Substitutions in a minibinder against the co-chaperone HscB

The target is the Fe-S protein assembly co-chaperone HscB from a Deltaproteobacteria bacterium.

Target sequence: MDLDLLEERYQQLTVELHPDFYANASKRQQQQSELASTVLNRAYNTLRNPVARANDLLPRLAQGAALDERQLPSGFLMEMFGLQESLDELLESGIPEEIAQTRTDLTERHATLISGLALHFAEAEATAPPSTLQTLQTDLNAERYLHRLLERFPV

Starting minibinder sequence: MSEEAREVRKEFRALIERMEKLPGNSEEFDEALEEFRELVEEKLETNPPIARRAIRAFFDYDDSFFLNEGFFSPS

Computed backbone of the complex, before any changes:
């Protein structure tokens, strides 16, 4: 999917579907316009955010197959247990430069995970092998962990 | 780090390693998670800093279990 083209098309459609163009239309036509705008906005936000897109699509690609929502990449939880100790000490120290560096490092790790997730999702949409779906779920579980971890940092 | 803290950390790491080898939807994982919860409760009385770290690590992983058990209540 070309995200630049999607964004351009979305902005154009948002203007064309604006409720003000239907102010004098029938009650049914106004309800249909509002529904279409809601659906368009949801679709745009999903396609723009790879994590939201993956969470929306993965259950449908699995077609009812049970995915392990607790599985993390090998060694990830052990690493996070050690990291939580280092992070507690760092945040208690209050040294702004060290806190900012650690936030940057974790933000880059999170962004790398998101980029890999987006690439693997494109492959899954094209081929849909069953082992790929659990790998995607595992990456989503890891993304959720890192997202929550980053919330511990001051803005 | 004190020798006591090193031993407590070792206990948590053994459970974490065991849990990582198990399917998250398995009975064995649920049993290991219950053992982890019991260890946290024990260590909250004897070594609160390490116990709180363990809670944090698993809260970001599976917060429904710890929220339902009241680990983060002010009580």

All structures and binding effects here are computed predictions, so experiments might show something different.

Does R56L+D60S+Y61F improve the predicted fit with the target? All three sit in binder helix 3. R56 lies against the target's Q84 and R152, D60 contacts its Q84, Y145 and R148, and Y61 touches its R70, L72, L77 and Y145, hydrogen bonding to the R70 backbone.

Result: No, predicted binding worsens, and the starting design remains the running best. The mutant has no reliable placement on the target, and no single substitution can be blamed.

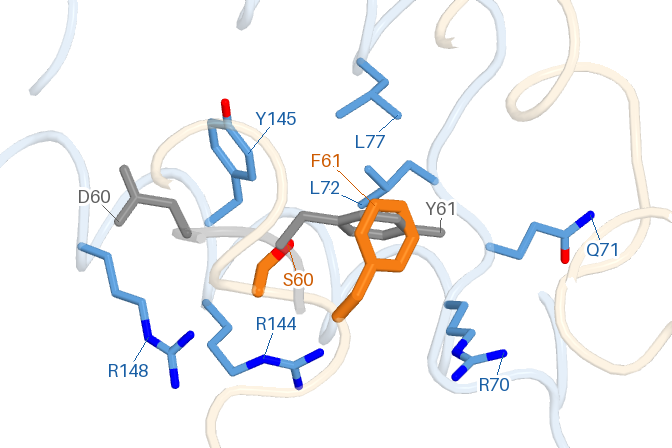
Binder substitutions Y61F and D60S near the target's R70, Y145 and R148, with old side chains gray, new ones orange and target residues blue. Throughout, dashed lines are the polar contacts of just the one model drawn; a bond that most other predictions lack is treated as absent in the text.

Is predicted binding preserved, improved or reduced following Y61V alone? The binder's tyrosine spans the target's R70, L72, L77 and Y145.

Result: Reduced, with no dependable bound arrangement. Valine is short and has no hydroxyl, and this version of the binder may need the tyrosine's reach.

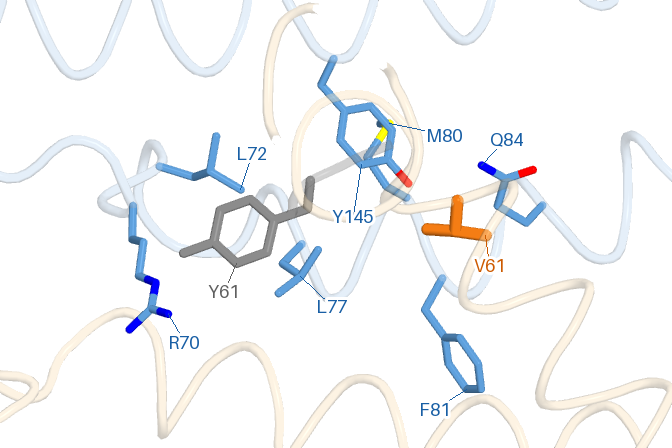
Y61V laid onto the earlier pose, beside the target's R70, L72, L77 and Y145.

Would R53A make this a better or a worse binder in the model? R53, in binder helix 3, rests on the target's F81, Q84 and E85 and forms a salt bridge with E85.

Result: A far better binder, as predicted, and the new running best. Alanine still touches Q84 and E85. The binder's I50 now meets the target's F81, while its D60 trades a hydrogen bond to Q84 for a salt bridge with R148, and its Y61 leaves Y145. A small side chain may let the helix settle more comfortably, outweighing the lost charge pair.

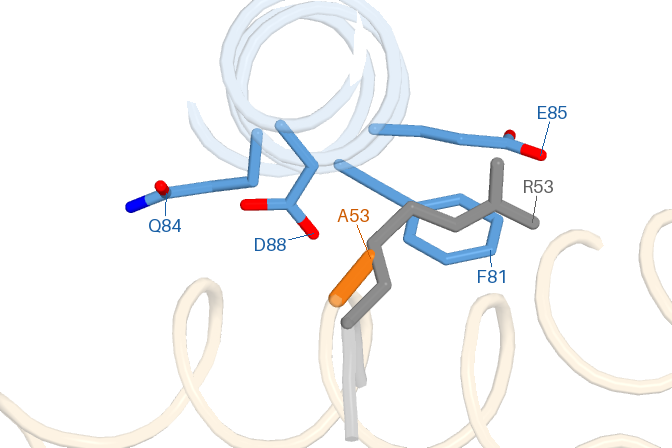
R53A facing the target's F81, Q84, E85 and D88.

Is Y61L expected to improve binding, or is it a liability? The binder's Y61 now lies against the target's R70, L72 and L77.

Result: It is a large predicted liability, and the model cannot settle on a complex. Leucine is hydrophobic but lacks the long, flat ring, which this background still appears to need.

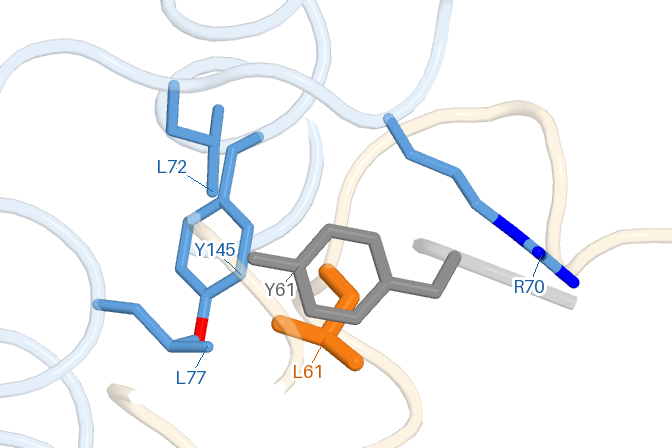
Y61L laid onto the earlier pose, near the target's R70, L72, L77 and Y145.

Imagine a binder that differs from the running best only by I50L. How would its predicted affinity compare? I50, in binder helix 3, touches the target's F81.

Result: Much lower predicted affinity. Leucine keeps the F81 contact and adds one with the target's E85, so the contacts do not explain the drop.

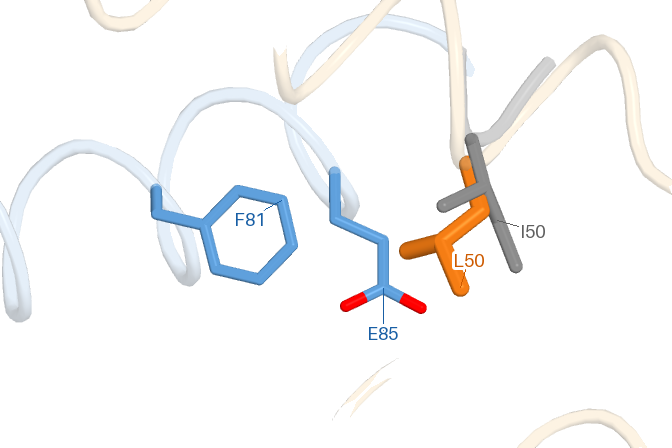
I50L beside the target's F81 and E85.

Which is predicted to bind more tightly, the E20F+D30E+D60T mutant or the running best? E20, in binder helix 1, hydrogen bonds to the backbone of the target's L77 and M78. D30, in helix 2, pairs with the target's R70, and D60 pairs with its R148 and touches Y145.

Result: The running best, by a wide predicted margin; the mutant's position is uncertain. Phenylalanine cannot make the glutamate's hydrogen bonds, a plausible cost, but the three substitutions cannot be judged separately.

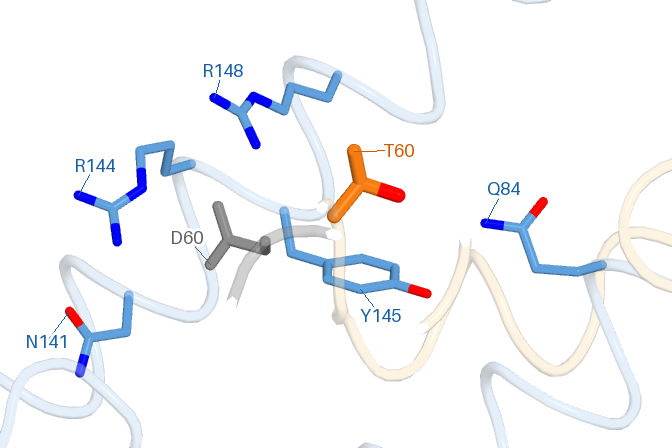
D60T laid onto the earlier pose, near the target's Q84, Y145 and R148.

Does G24D+F29E+A53N improve modelled complementarity? The backbone of G24, in a binder loop, hydrogen bonds to the target's D68 and R70. F29, in helix 2, lies against that R70, and A53 touches the target's Q84 and E85.

Result: No, predicted binding worsens sharply, and no convincing complex emerges. An acid near D68, a missing ring beside R70 and extra bulk at binder position 53 could each contribute.

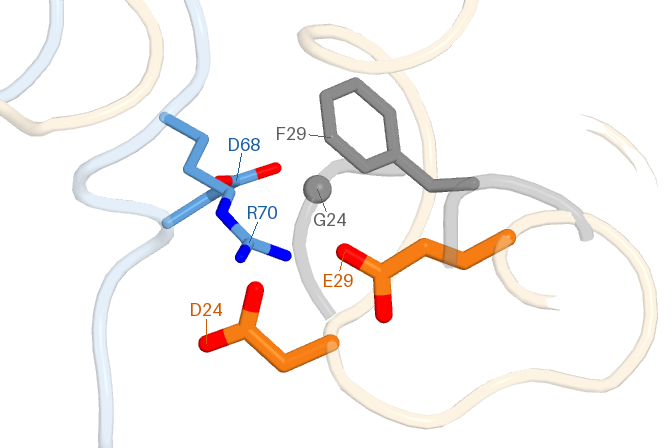
G24D and F29E laid onto the earlier pose, by the target's D68 and R70.

What does I16E do to predicted binding: preserve, improve or reduce it? I16, in binder helix 1, nestles against the target's L77, M78 and F81.

Result: Predicted binding is greatly reduced, with no trustworthy placement. Burying a charge against three hydrophobic side chains is the likely cause, since glutamate would give up water without gaining a partner.

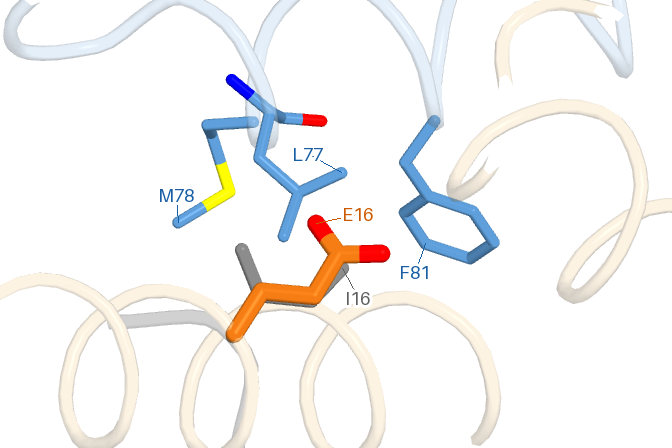
I16E laid onto the earlier pose, facing the target's L77, M78 and F81.

Does F29Y make for a better or a worse binder in the prediction? The binder's F29 ring rests on the target's R70.

Result: Neither; predicted binding stays comparable, and F29 is retained. Tyrosine keeps the R70 contact, suggesting that either ring serves. Elsewhere, the binder's A53 gains the target's F81, its Y61 shifts from L77 to Y145, and its D60 loses the R148 salt bridge.

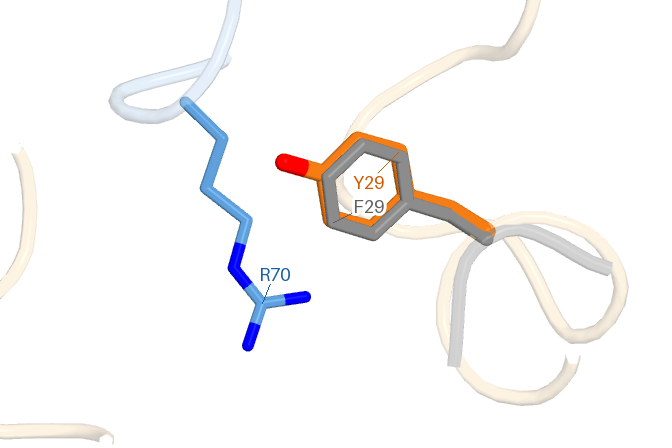
F29Y against the target's R70.

Should D60P help predicted binding, or be a liability? D60, late in binder helix 3, touches the target's Y145 and forms a salt bridge with its R148.

Result: It improves predicted binding and joins R53A in the running best. Proline keeps the Y145 contact without the salt bridge. The binder's F59 also reaches Y145 and its E17 meets M78, while its E20 stops packing against L77. A compact, rigid ring may suit the target's tyrosine and shape the end of the helix favorably.

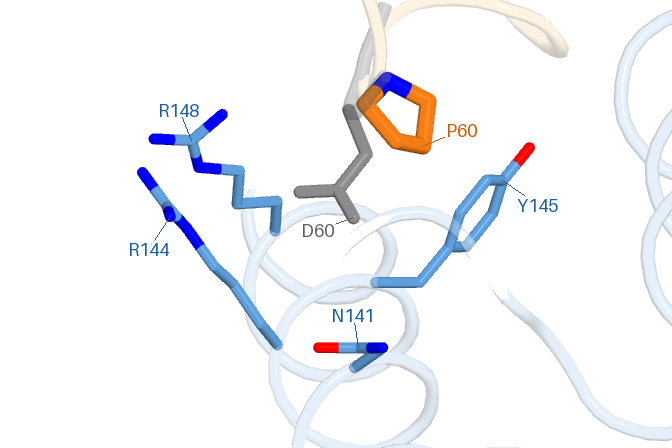
D60P near the target's N141, R144, Y145 and R148.

Suppose the running best acquires N25Q+A53R+G70K. How would its expected affinity compare? The binder's loop residue N25 grazes the target's D68, its A53 touches Q84 and E85, and its G70, also in a loop, has no lasting target contact.

Result: Lower predicted affinity. Arginine forms salt bridges with the target's E85 and D88, yet the binder's I50 and A54 both lose F81. Q25 only brushes the target, and K70 stays clear. Although not isolated here, the arginine may again trade close packing for charge pairs.

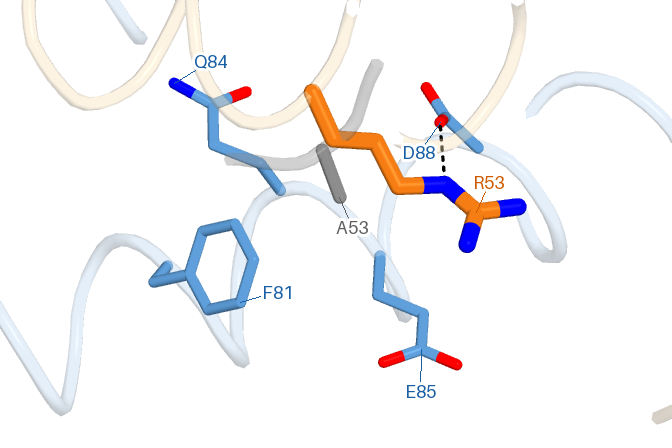
A53R beside the target's F81, Q84, E85 and D88.

Compare A32T+A57L+F59L with the running best: which is modelled to bind more tightly? A32, in binder helix 2, makes no steady target contact. In helix 3, A57 touches the target's F81 and hydrogen bonds through its backbone to Y145, while F59 rests on the target's Y145 and R148.

Result: The mutant is predicted to bind more tightly, and all three substitutions are carried forward. L57 keeps the hydrogen bond and spreads across the target's L77, M80 and F81, while T32 and L59 have no steady contacts. The binder's E20 regains L77, its P60 meets R148 and its R56 gains a backbone hydrogen bond with Q84, though its I50 and A54 lose F81. Fuller coverage of the hydrophobic patch is a plausible explanation, but A57L is not tested alone.

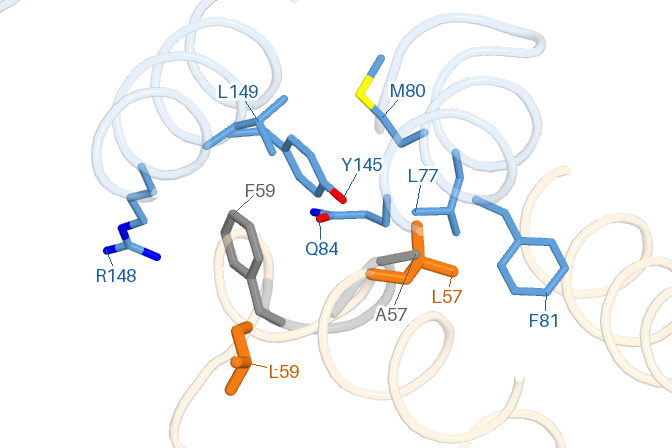
A57L and F59L among the target's L77, M80, F81, Y145 and R148.

Does E17A improve the computed fit at the interface? E17, in binder helix 1, only skims the target's M78.

Result: No, predicted binding is about the same, and E17 stays. Alanine skims M78 too, so this position probably contributes little.

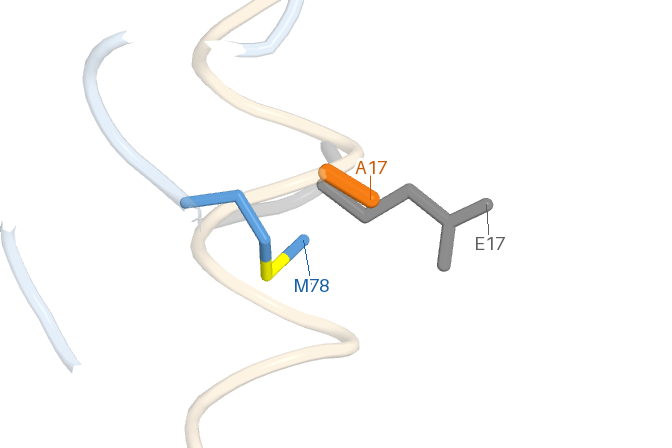
E17A next to the target's M78.

Is modelled binding preserved, improved or reduced after P49N+I50H+A53Y? In binder helix 3, P49 grazes the target's D88, I50 brushes its F81 and E85, and A53 touches its Q84 and E85.

Result: Greatly reduced in the prediction. N49 and H50 make no lasting contact, while Y53 covers the target's F81, Q84 and E85, and the binder's E20 gains a hydrogen bond to the G75 backbone. Bulk at position 53 may be unwelcome, but the other two substitutions could matter as much.

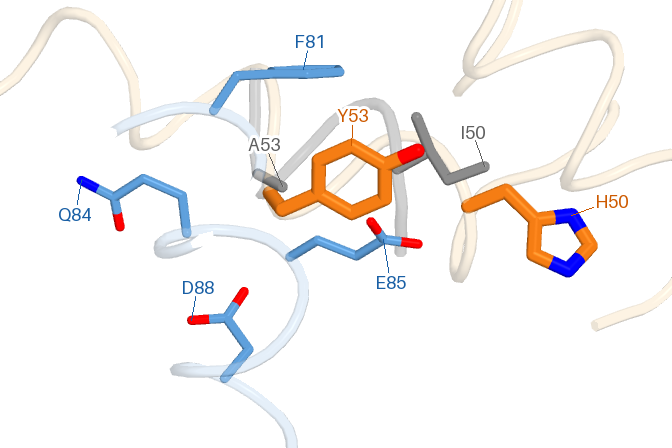
A53Y and I50H facing the target's F81, Q84, E85 and D88.

Would Y61V turn the present running best into a better or a worse predicted binder? The binder's Y61 touches the target's R70, L72 and Y145 and hydrogen bonds to the R70 backbone.

Result: Neither; predicted binding stays comparable, and Y61 is kept. Valine touches only Y145, and the backbone hydrogen bonds from the binder's R56 to Q84 and L57 to Y145 disappear. The same substitution hurts the starting design, so the intervening changes, perhaps L57 especially, seem to lessen reliance on the tyrosine.

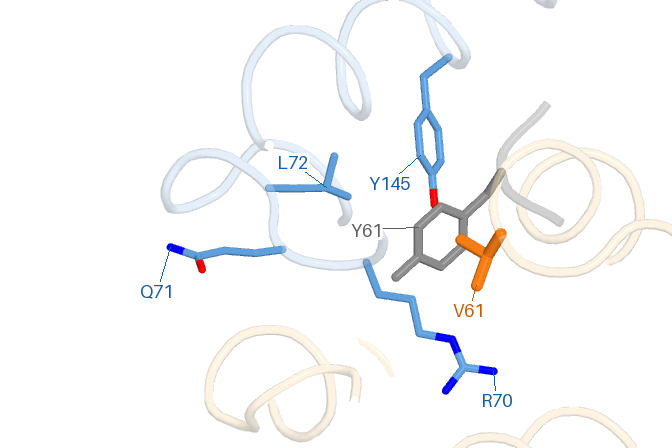
Y61V near the target's R70, Q71, L72 and Y145.

Is F12M+G24P+P49W a predicted improvement, or a liability? The binder's F12, in helix 1, rests on the target's F81, its G24 makes backbone hydrogen bonds to D68 and R70, and its P49 grazes D88.

Result: A predicted liability, so it is dropped. M12 still touches F81. P24 lies against the target's D68, R70 and Q71 but keeps only the R70 hydrogen bond. W49 reaches the target's D88 and E89, and the binder's I50 packs against F81 and E85. The lost hydrogen bond or the lost ring at position 12 may outweigh these added contacts, though neither is isolated.

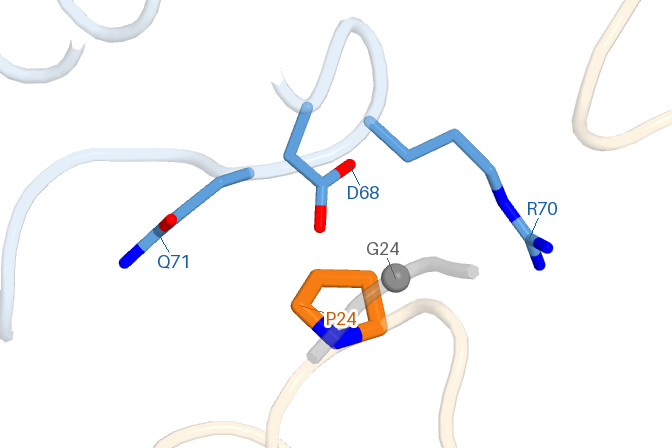
G24P beside the target's D68, R70 and Q71.

The overall best carries A32T+R53A+A57L+F59L+D60P. It is predicted to bind far better than the starting design, with a confidently modelled interface.

Final sequence: MSEEAREVRKEFRALIERMEKLPGNSEEFDETLEEFRELVEEKLETNPPIARAAIRLFLPYDDSFFLNEGFFSPS

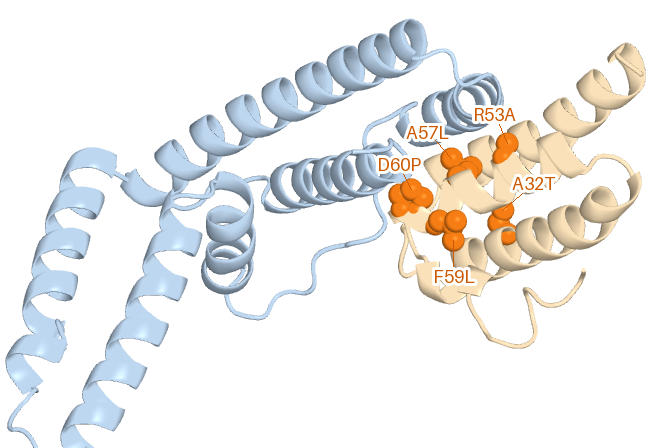
The final complex, with the target pale blue, the binder pale orange and side chains that differ from the start as orange spheres.

For this target, the predictions favor hydrophobic cover over L77, M78, M80 and F81, supplied by the binder's F12, I16 and L57. They favor a small side chain at binder position 53, facing the target's Q84 and E85, and proline at 60 against its Y145 and R148. Both of those substitutions give up a salt bridge yet improve predicted binding.

Around this core, the best design keeps polar anchors: the binder's R9 pairs with the target's E85, E20 hydrogen bonds to the L77 and M78 backbone, and G24, D30 and D62 engage the loop bearing R70. None of these is tested alone. Either phenylalanine or tyrosine suits binder position 29, and tyrosine is the safer choice at 61, although valine is tolerated there in the final background.

The predictions argue against a charge at binder position 16, leucine at 50 and, more tentatively, bulk at 53. They also warn against judging a substitution by its added contacts, since several mutants touch more of the target and are still predicted to bind worse.